# Nanobody swaps against a bacterial HEPN domain-containing protein

Target sequence: MDRRDLQALSRIRMNEAKGLLGLGLYDGAYYLAGYAVECALKACIAKETKRHEFPDRRKVDASHTHELRELVRLAKLEESFEDRAAEDLEFSHNWGKVKVWSEQSRYRRHSPQAAKDLVEAVCNRRHGIIAWLKLHW

Starting nanobody (VHH): QVQLQESGGGLVQAGGSLRLSCAASGNIGLLKVLGWYRQAPGKEREFVAAISTAGYTRYADSVKGRFTISRDNAKNTVYLQMNSLKPEDTAVYYCASFIPDYWGQGTQVTVSS

Predicted structure:
């Protein structure tokens, strides 16, 4: 799965999460919102592969880390994230909600408020995580 | 390779004040946003306040008007001035960065009635 595929999946997961939230399907909305961010960060990691070497798609696809904080580090985005957070504490607050998401959330129940909060943190056009990641993917 | 060290916690009567400090050391060039979280027994950790190097601040609604976060960039130290303390403010208070995700060990604040 290459960088463009990961960008497309991120958009699909984000739209699905918003749709499920609108239908009151909060557990699915929560899970897919975080998954959209994971896909976007993996697209950023694919971009960071050295230009002198072909990307190792098996290495990217075989990355089993679902820790979003680790993906930010692997994408070499920590400094850029910090600069943005310093300029926009609403973005920083939204990252605080998103960074604790993991794939294990598919095994848990989530309150309506938790799902609403995560989808808003991910999808907000001005202060959301995905809008910013699109500038770097 | 960042260490966050809290201090200033203690026991105080309701209506009293405390000032917490968080000293940052190590590779602190990435610590542009620092904040405070707290955790009461049996409850989830909750956001209290955050401050950027530029002086922007954000507060939880439960502490607005009573708590003030400030920052001394020369000392790499963040402060939480807590006034008009209530028993419900009793918690372990943690200093934290946001990106990357570093946490201090916590300092206990106990507010007696």
């Amino acid at each position: 799965m290459d960088r463009r595929d990961l960008q497309a999946l991120s958009r699909i997961r984000m739209n699905e999460a918003k749709g499920l939230l609108g239908l009151g399907l909060y557990d699915g909305a929560y899970y897919l919102a975080g998954y959209a961010v994971e896909c976007a960060l993996k697209a950023c990691i694919a971009k960071e592969t050295k230009r002198h070497e072909f990307p190792d798609r098996r290495k990217v696809d075989a990355s089993h880390t679902h820790e979003l904080r680790e993906l930010v580090r692997l994408a070499k985005l920590e400094e850029s994230f910090e600069d943005r957070a310093a300029e926009d504490l609403e973005f920083s607050h939204n990252w605080g909600k998103v960074k604790v998401w993991s794939e294990q959330s598919r095994y848990r129940r989530h309150s309506p408020q938790a799902a609403k909060d995560l989808v808003e943190a991910v999808c907000n056009r001005r202060h959301g995580i995905i809008a910013w990641l699109k500038l770097h993917w | 390779q960042v260490q966050l060290q809290e201090s200033g916690g203690g026991l105080v009567q309701a209506g009293g004040s405390l000032r917490l400090s968080c000293a940052a050391s190590g590779n602190i060039g990435l610590l542009k946003v620092l904040g405070w979280y707290r955790q009461a027994p049996g409850k989830e950790r909750e956001f209290v306040a955050a401050i950027s190097t530029a002086g922007y601040t954000r507060y939880a609604d439960s502490v607005k008007g009573r708590f003030t976060i400030s920052r001394d960039n020369a000392k790499n130290t963040v402060y939480l001035q807590m006034n008009s303390l209530k028993p419900e403010d009793t918690a372990v208070y943690y200093c934290a960065s946001f990106i990357p995700d570093y946490w201090g060990q916590g300092t206990q604040v106990t507010v007696s009635s």

The site on the HEPN domain-containing protein was mostly helical. It mixed nonpolar residues (Phe81, Ala85, Ala86, Leu89, Trp95) with acidic ones (Glu82, Asp83, Glu90), His93, and the basic Arg69 and Lys99. The starting nanobody met it with all three binding loops (CDRs) and framework residue Phe47. Numbering is sequential along each chain and follows no antibody scheme.

All structures and all shifts in binding were computed, and none was checked by experiment. Each step made one swap in the parent, the best design up to that point.

## 1. Ala54Leu

Ala54, in the binder's CDR2, had no stable contact with the target. With leucine there, the nanobody was predicted to bind more tightly, and it became the parent. Leu54 lay against target Ala86 and Glu87, although binder Arg58 lost its hydrogen bond to target His93. The longer side chain probably covered surface that alanine could not reach.

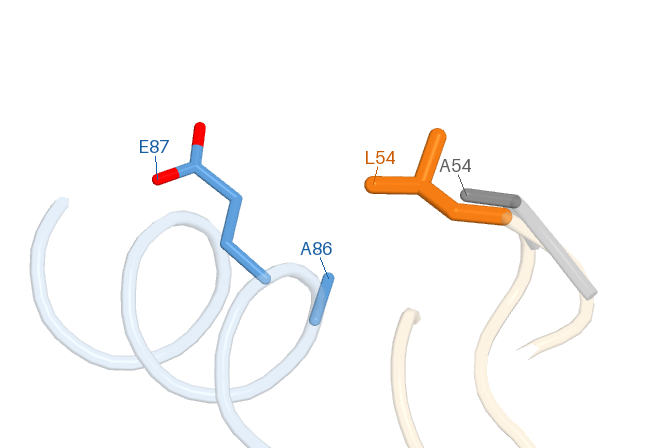
Ala54Leu beside target Ala86 and Glu87, with the old side chain gray, the new one orange and target residues blue. Throughout, dashed lines are the polar contacts of just the one model drawn; the text follows the consensus of the predictions, so the two can differ.

## 2. Val33Trp

Tryptophan replaced CDR1's Val33, which touched target Ala85, Ala86 and Leu89 and made a backbone hydrogen bond to Glu82. The swap was predicted to diminish binding sharply and was dropped. No reliable binding pose emerged, suggesting that the large ring had no room against the helix.

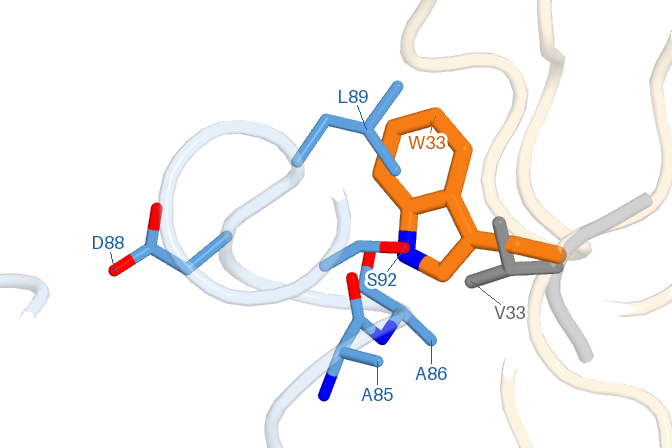
Val33Trp laid onto the parent's pose, near target Ala85, Ala86 and Leu89.

## 3. Ile99Val

In CDR3, Ile99 contacted target Glu78, Phe81, Glu82 and Trp95, with a backbone hydrogen bond to Glu82. Trimming it to valine was predicted to boost binding, and the swap was carried forward. Val99 kept only the packing against Phe81 and Glu82, so the contacts did not explain the gain.

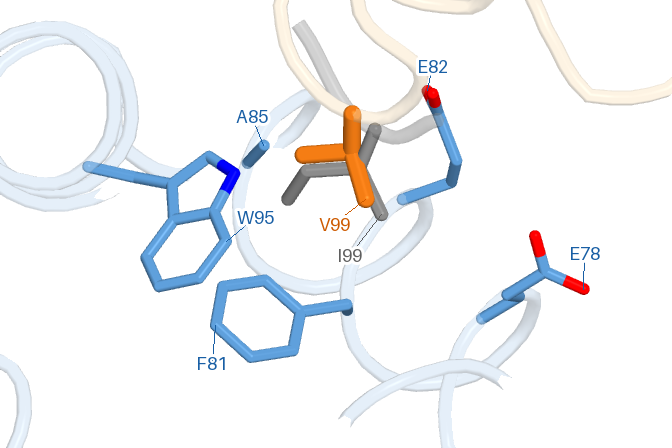
Ile99Val with target Glu78, Phe81, Glu82 and Trp95.

## 4. Ser52Trp

Ser52 in CDR2 rested on target Ala86 and hydrogen-bonded to its backbone. The tryptophan variant was predicted to bind far more weakly, so serine stayed. The complex could not be modelled with confidence. A residue this close to the target's backbone likely had little space to grow.

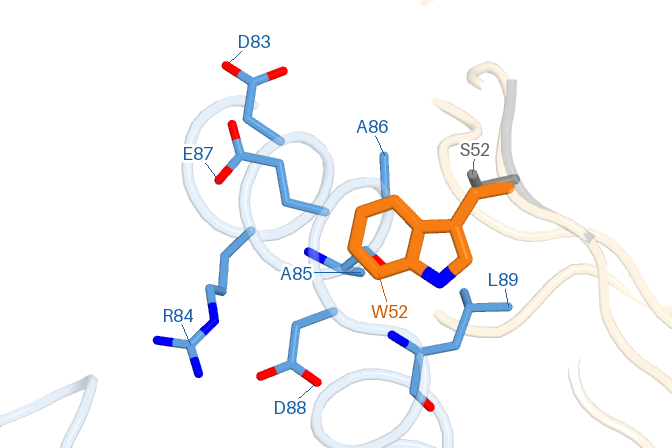
Ser52Trp laid onto the parent's pose, with target residues Asp83 through Leu89.

## 5. Pro100Asn

Asparagine was tried in place of CDR3's Pro100, which only grazed target Glu82 and Lys99. Predicted binding was essentially unchanged, and the parent stood. Asn100 hydrogen-bonded to target Glu78 and made a backbone hydrogen bond to Lys99. The backbone bond to target Trp95 moved from binder Phe98 to Val99, while binder Leu30 and Lys32 lost their packing against target Glu79 and Ala86, respectively. Gains and losses may have cancelled.

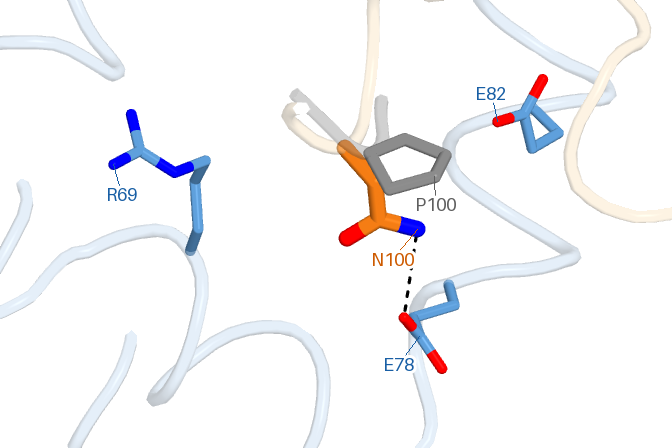
Pro100Asn with target Arg69, Glu78 and Glu82.

## 6. Tyr56Phe

This swap removed the hydroxyl from Tyr56, a CDR2 residue lying against target Glu87 and Leu89. The variant was predicted to bind about as tightly as the parent and was not adopted. Phe56 touched the same residues, which suggested that the ring mattered more than the hydroxyl.

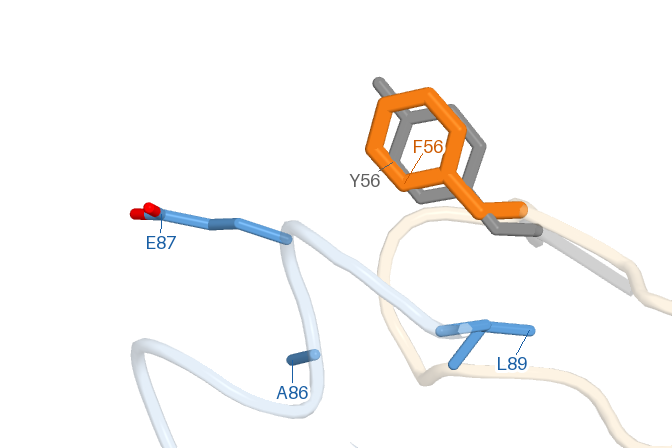
Tyr56Phe with target Ala86, Glu87 and Leu89.

## 7. Ser52Pro

Proline replaced Ser52, the CDR2 residue hydrogen-bonded to the backbone of target Ala86. This was predicted to diminish binding greatly, and the parent was kept. The variant had no dependable pose. Proline cannot donate that hydrogen bond, and its ring may also have crowded the contact or bent the loop.

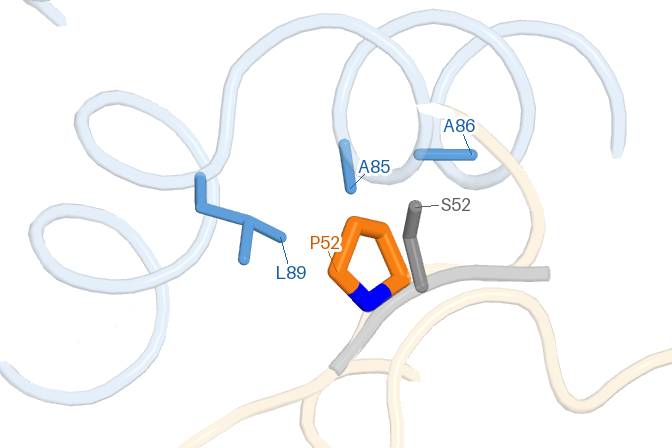
Ser52Pro laid onto the parent's pose, near target Ala85, Ala86 and Leu89.

## 8. Arg58Tyr

Arg58 in CDR2 lay along target Leu89 and His93 and formed a salt bridge with Glu90. With tyrosine instead, the design was predicted to bind more weakly and was set aside. Tyr58 still met Leu89 and His93 but had no charge to offer Glu90, making the lost salt bridge the likely cost.

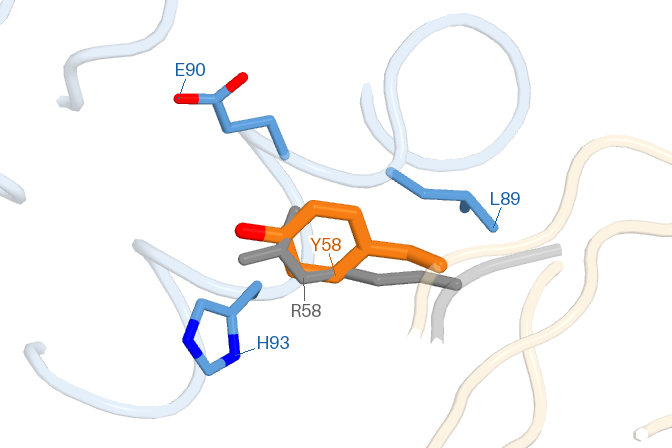
Arg58Tyr with target Leu89, Glu90 and His93.

## 9. Val33Trp

Tryptophan was tried again at CDR1's Val33, now in the parent carrying Val99, where it still touched target Ala85, Ala86 and Leu89. Once more the variant was predicted to bind much more weakly and was discarded. No trustworthy pose was found, so the smaller CDR3 residue had apparently made no room for the ring.

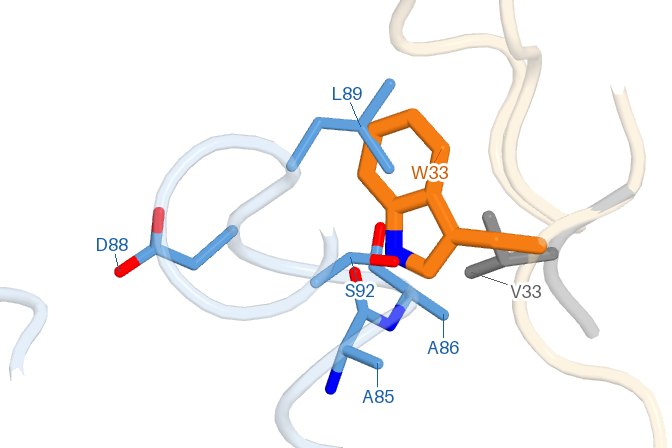
Val33Trp laid onto the parent's pose, with target Ala85, Ala86, Leu89 and Ser92.

## 10. Arg58Gly

Glycine removed the side chain of binder Arg58, which paired with target Glu90 and leaned on Leu89 and His93. The swap was predicted to diminish binding severely, so arginine remained. The nanobody could not be placed reliably. Unlike tyrosine, glycine gave up packing as well as charge, which may explain the larger loss.

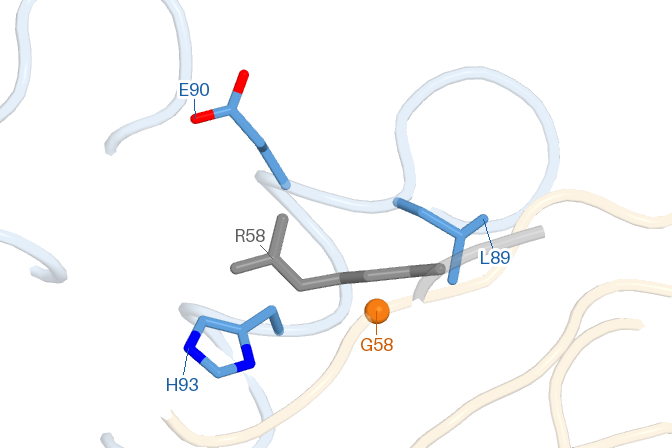
Arg58Gly with target Leu89, Glu90 and His93.

## 11. Ser52Thr

Threonine added a methyl group to binder Ser52, which touched target Ala86 and bonded to its backbone. The resulting design was predicted to bind far more weakly and was dropped. Its pose was uncertain even though a hydroxyl remained, which pointed to a space too tight for a branched side chain.

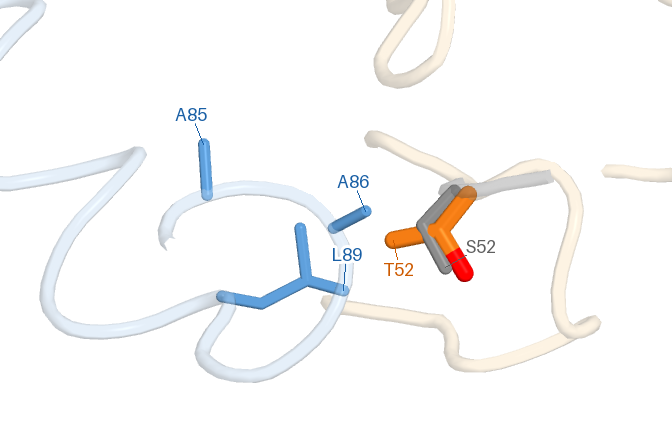
Ser52Thr with target Ala85, Ala86 and Leu89.

## 12. Val33Thr

Binder Val33, seated on target Ala85, Ala86 and Leu89, was swapped for threonine, which is similar in shape but polar. Binding was predicted to diminish, and valine was retained. Thr33 kept the alanine contacts but lost Leu89, while binder Val99 gained a backbone hydrogen bond to target Trp95. A hydroxyl probably suited this nonpolar patch less well than a methyl group.

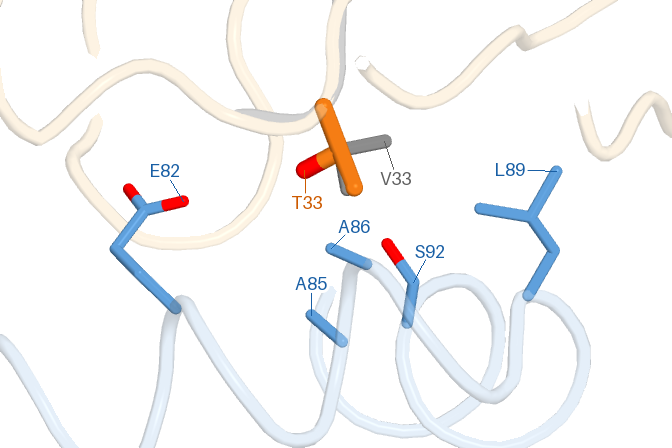
Val33Thr with target Ala85, Ala86 and Leu89.

## 13. Asp101Asn

Asp101 in CDR3 touched target Arg69 and Lys99 and formed salt bridges with both. Its neutral counterpart, asparagine, was predicted to boost binding, giving a new parent. Asn101 kept the packing without the salt bridges. Binder Pro100 gained a backbone hydrogen bond to target Lys99, the backbone bond to target Trp95 passed from binder Phe98 to Val99, and binder Val33 reached target Ser92. A better-seated loop, or the lower cost of burying an uncharged group, may have outweighed the lost charge pairing.

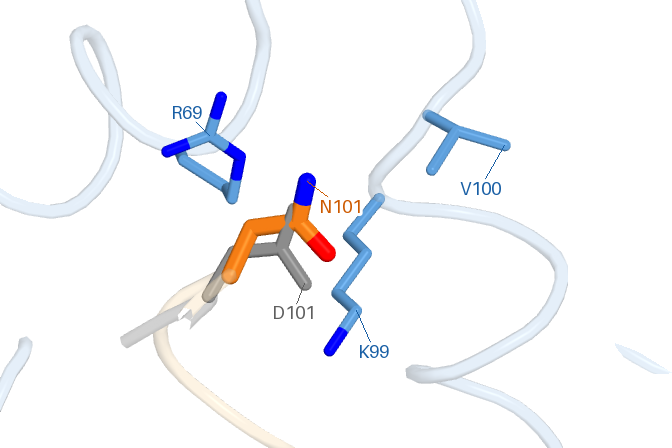
Asp101Asn with target Arg69, Lys99 and Val100.

## 14. Lys32Glu

Lys32 in CDR1 formed a salt bridge with target Asp83, touched Glu82 and Ala86, and made a backbone hydrogen bond to Glu82. With glutamate there, the nanobody was predicted to bind much more weakly, and lysine stayed. No convincing pose remained, probably because the new negative charge was repelled by Glu82 and Asp83.

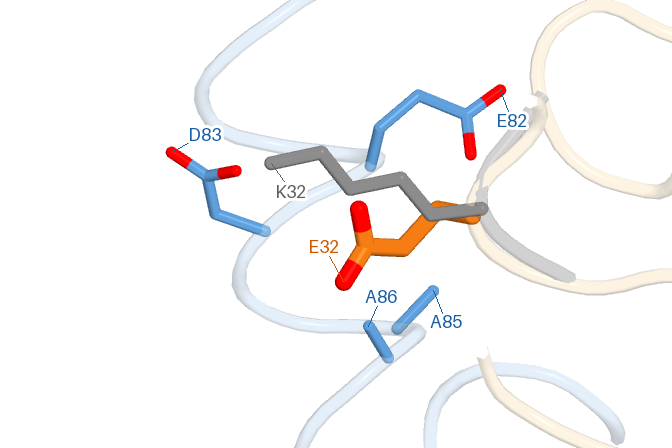
Lys32Glu laid onto the parent's pose, near target Glu82, Asp83 and Ala86.

## 15. Val33Ile

Isoleucine added one carbon to binder Val33, which by now contacted target Ala85, Ala86, Leu89 and Ser92. The swap was predicted to diminish binding steeply and was not kept. The variant could not be positioned with confidence. As with tryptophan, the likely cause was crowding in a space that valine already filled.

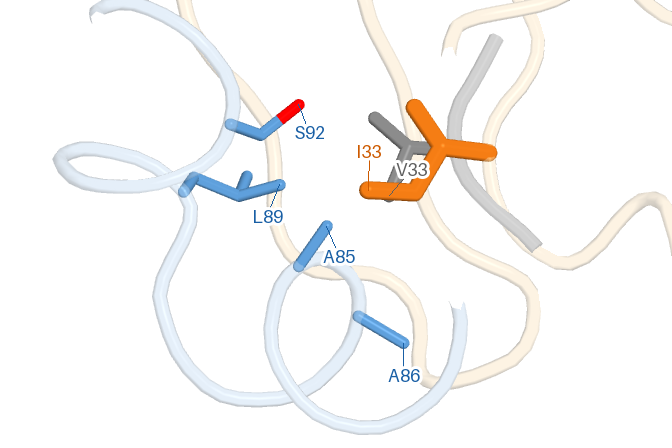
Val33Ile with target Ala85, Ala86, Leu89 and Ser92.

## 16. Leu31Ile

Leu31 in CDR1, which just brushed target Glu82, was exchanged for its isomer isoleucine. Predicted binding stayed about level, and the parent was retained. Ile31 made the same faint contact, so its branching probably mattered little to the interface.

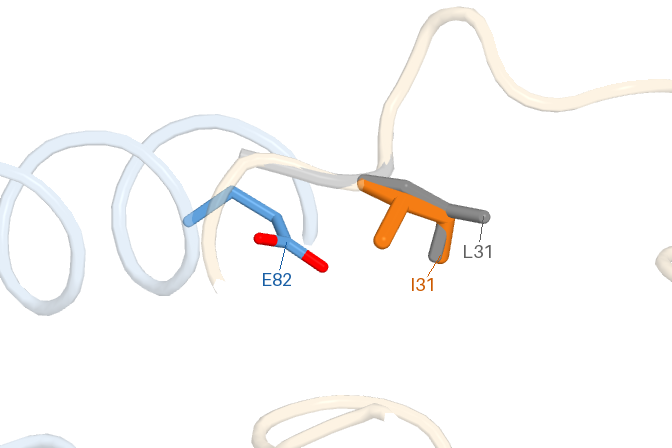
Leu31Ile with target Glu82.

## The best design and what the target favored

The best design carried Ala54Leu, Ile99Val and Asp101Asn. It was predicted to bind far more tightly than the starting nanobody, and its interface was modelled with confidence.

Final sequence: QVQLQESGGGLVQAGGSLRLSCAASGNIGLLKVLGWYRQAPGKEREFVAAISTLGYTRYADSVKGRFTISRDNAKNTVYLQMNSLKPEDTAVYYCASFVPNYWGQGTQVTVSS

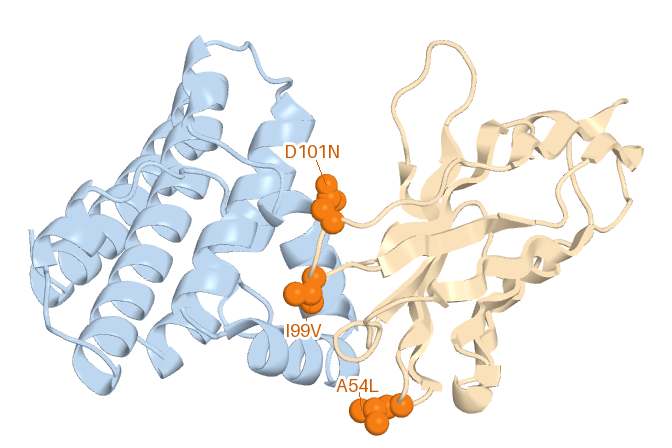
The final complex, with the target pale blue, the binder pale orange and the side chains from Ala54Leu, Ile99Val and Asp101Asn as orange spheres.

The predictions favored small, closely fitting side chains against the target helix around Ala85, Ala86 and Leu89: nonpolar valine at binder position 33 and serine at 52. Beside them, they favored leucine's reach at 54 and accepted either tyrosine or phenylalanine at 56. Positive side chains were preferred at binder positions 32 and 58, opposite target Asp83 and Glu90. Binder Phe47 contacted target His93 but was never varied.

In CDR3, which held target Trp95 and Lys99 through backbone hydrogen bonds, the predictions favored compact valine at 99 and neutral asparagine at 101, even at the price of salt bridges. They argued against extra bulk or polarity at 33, a larger, branched or cyclic residue at 52, a negative charge at 32, and the loss of arginine's charge and length at 58.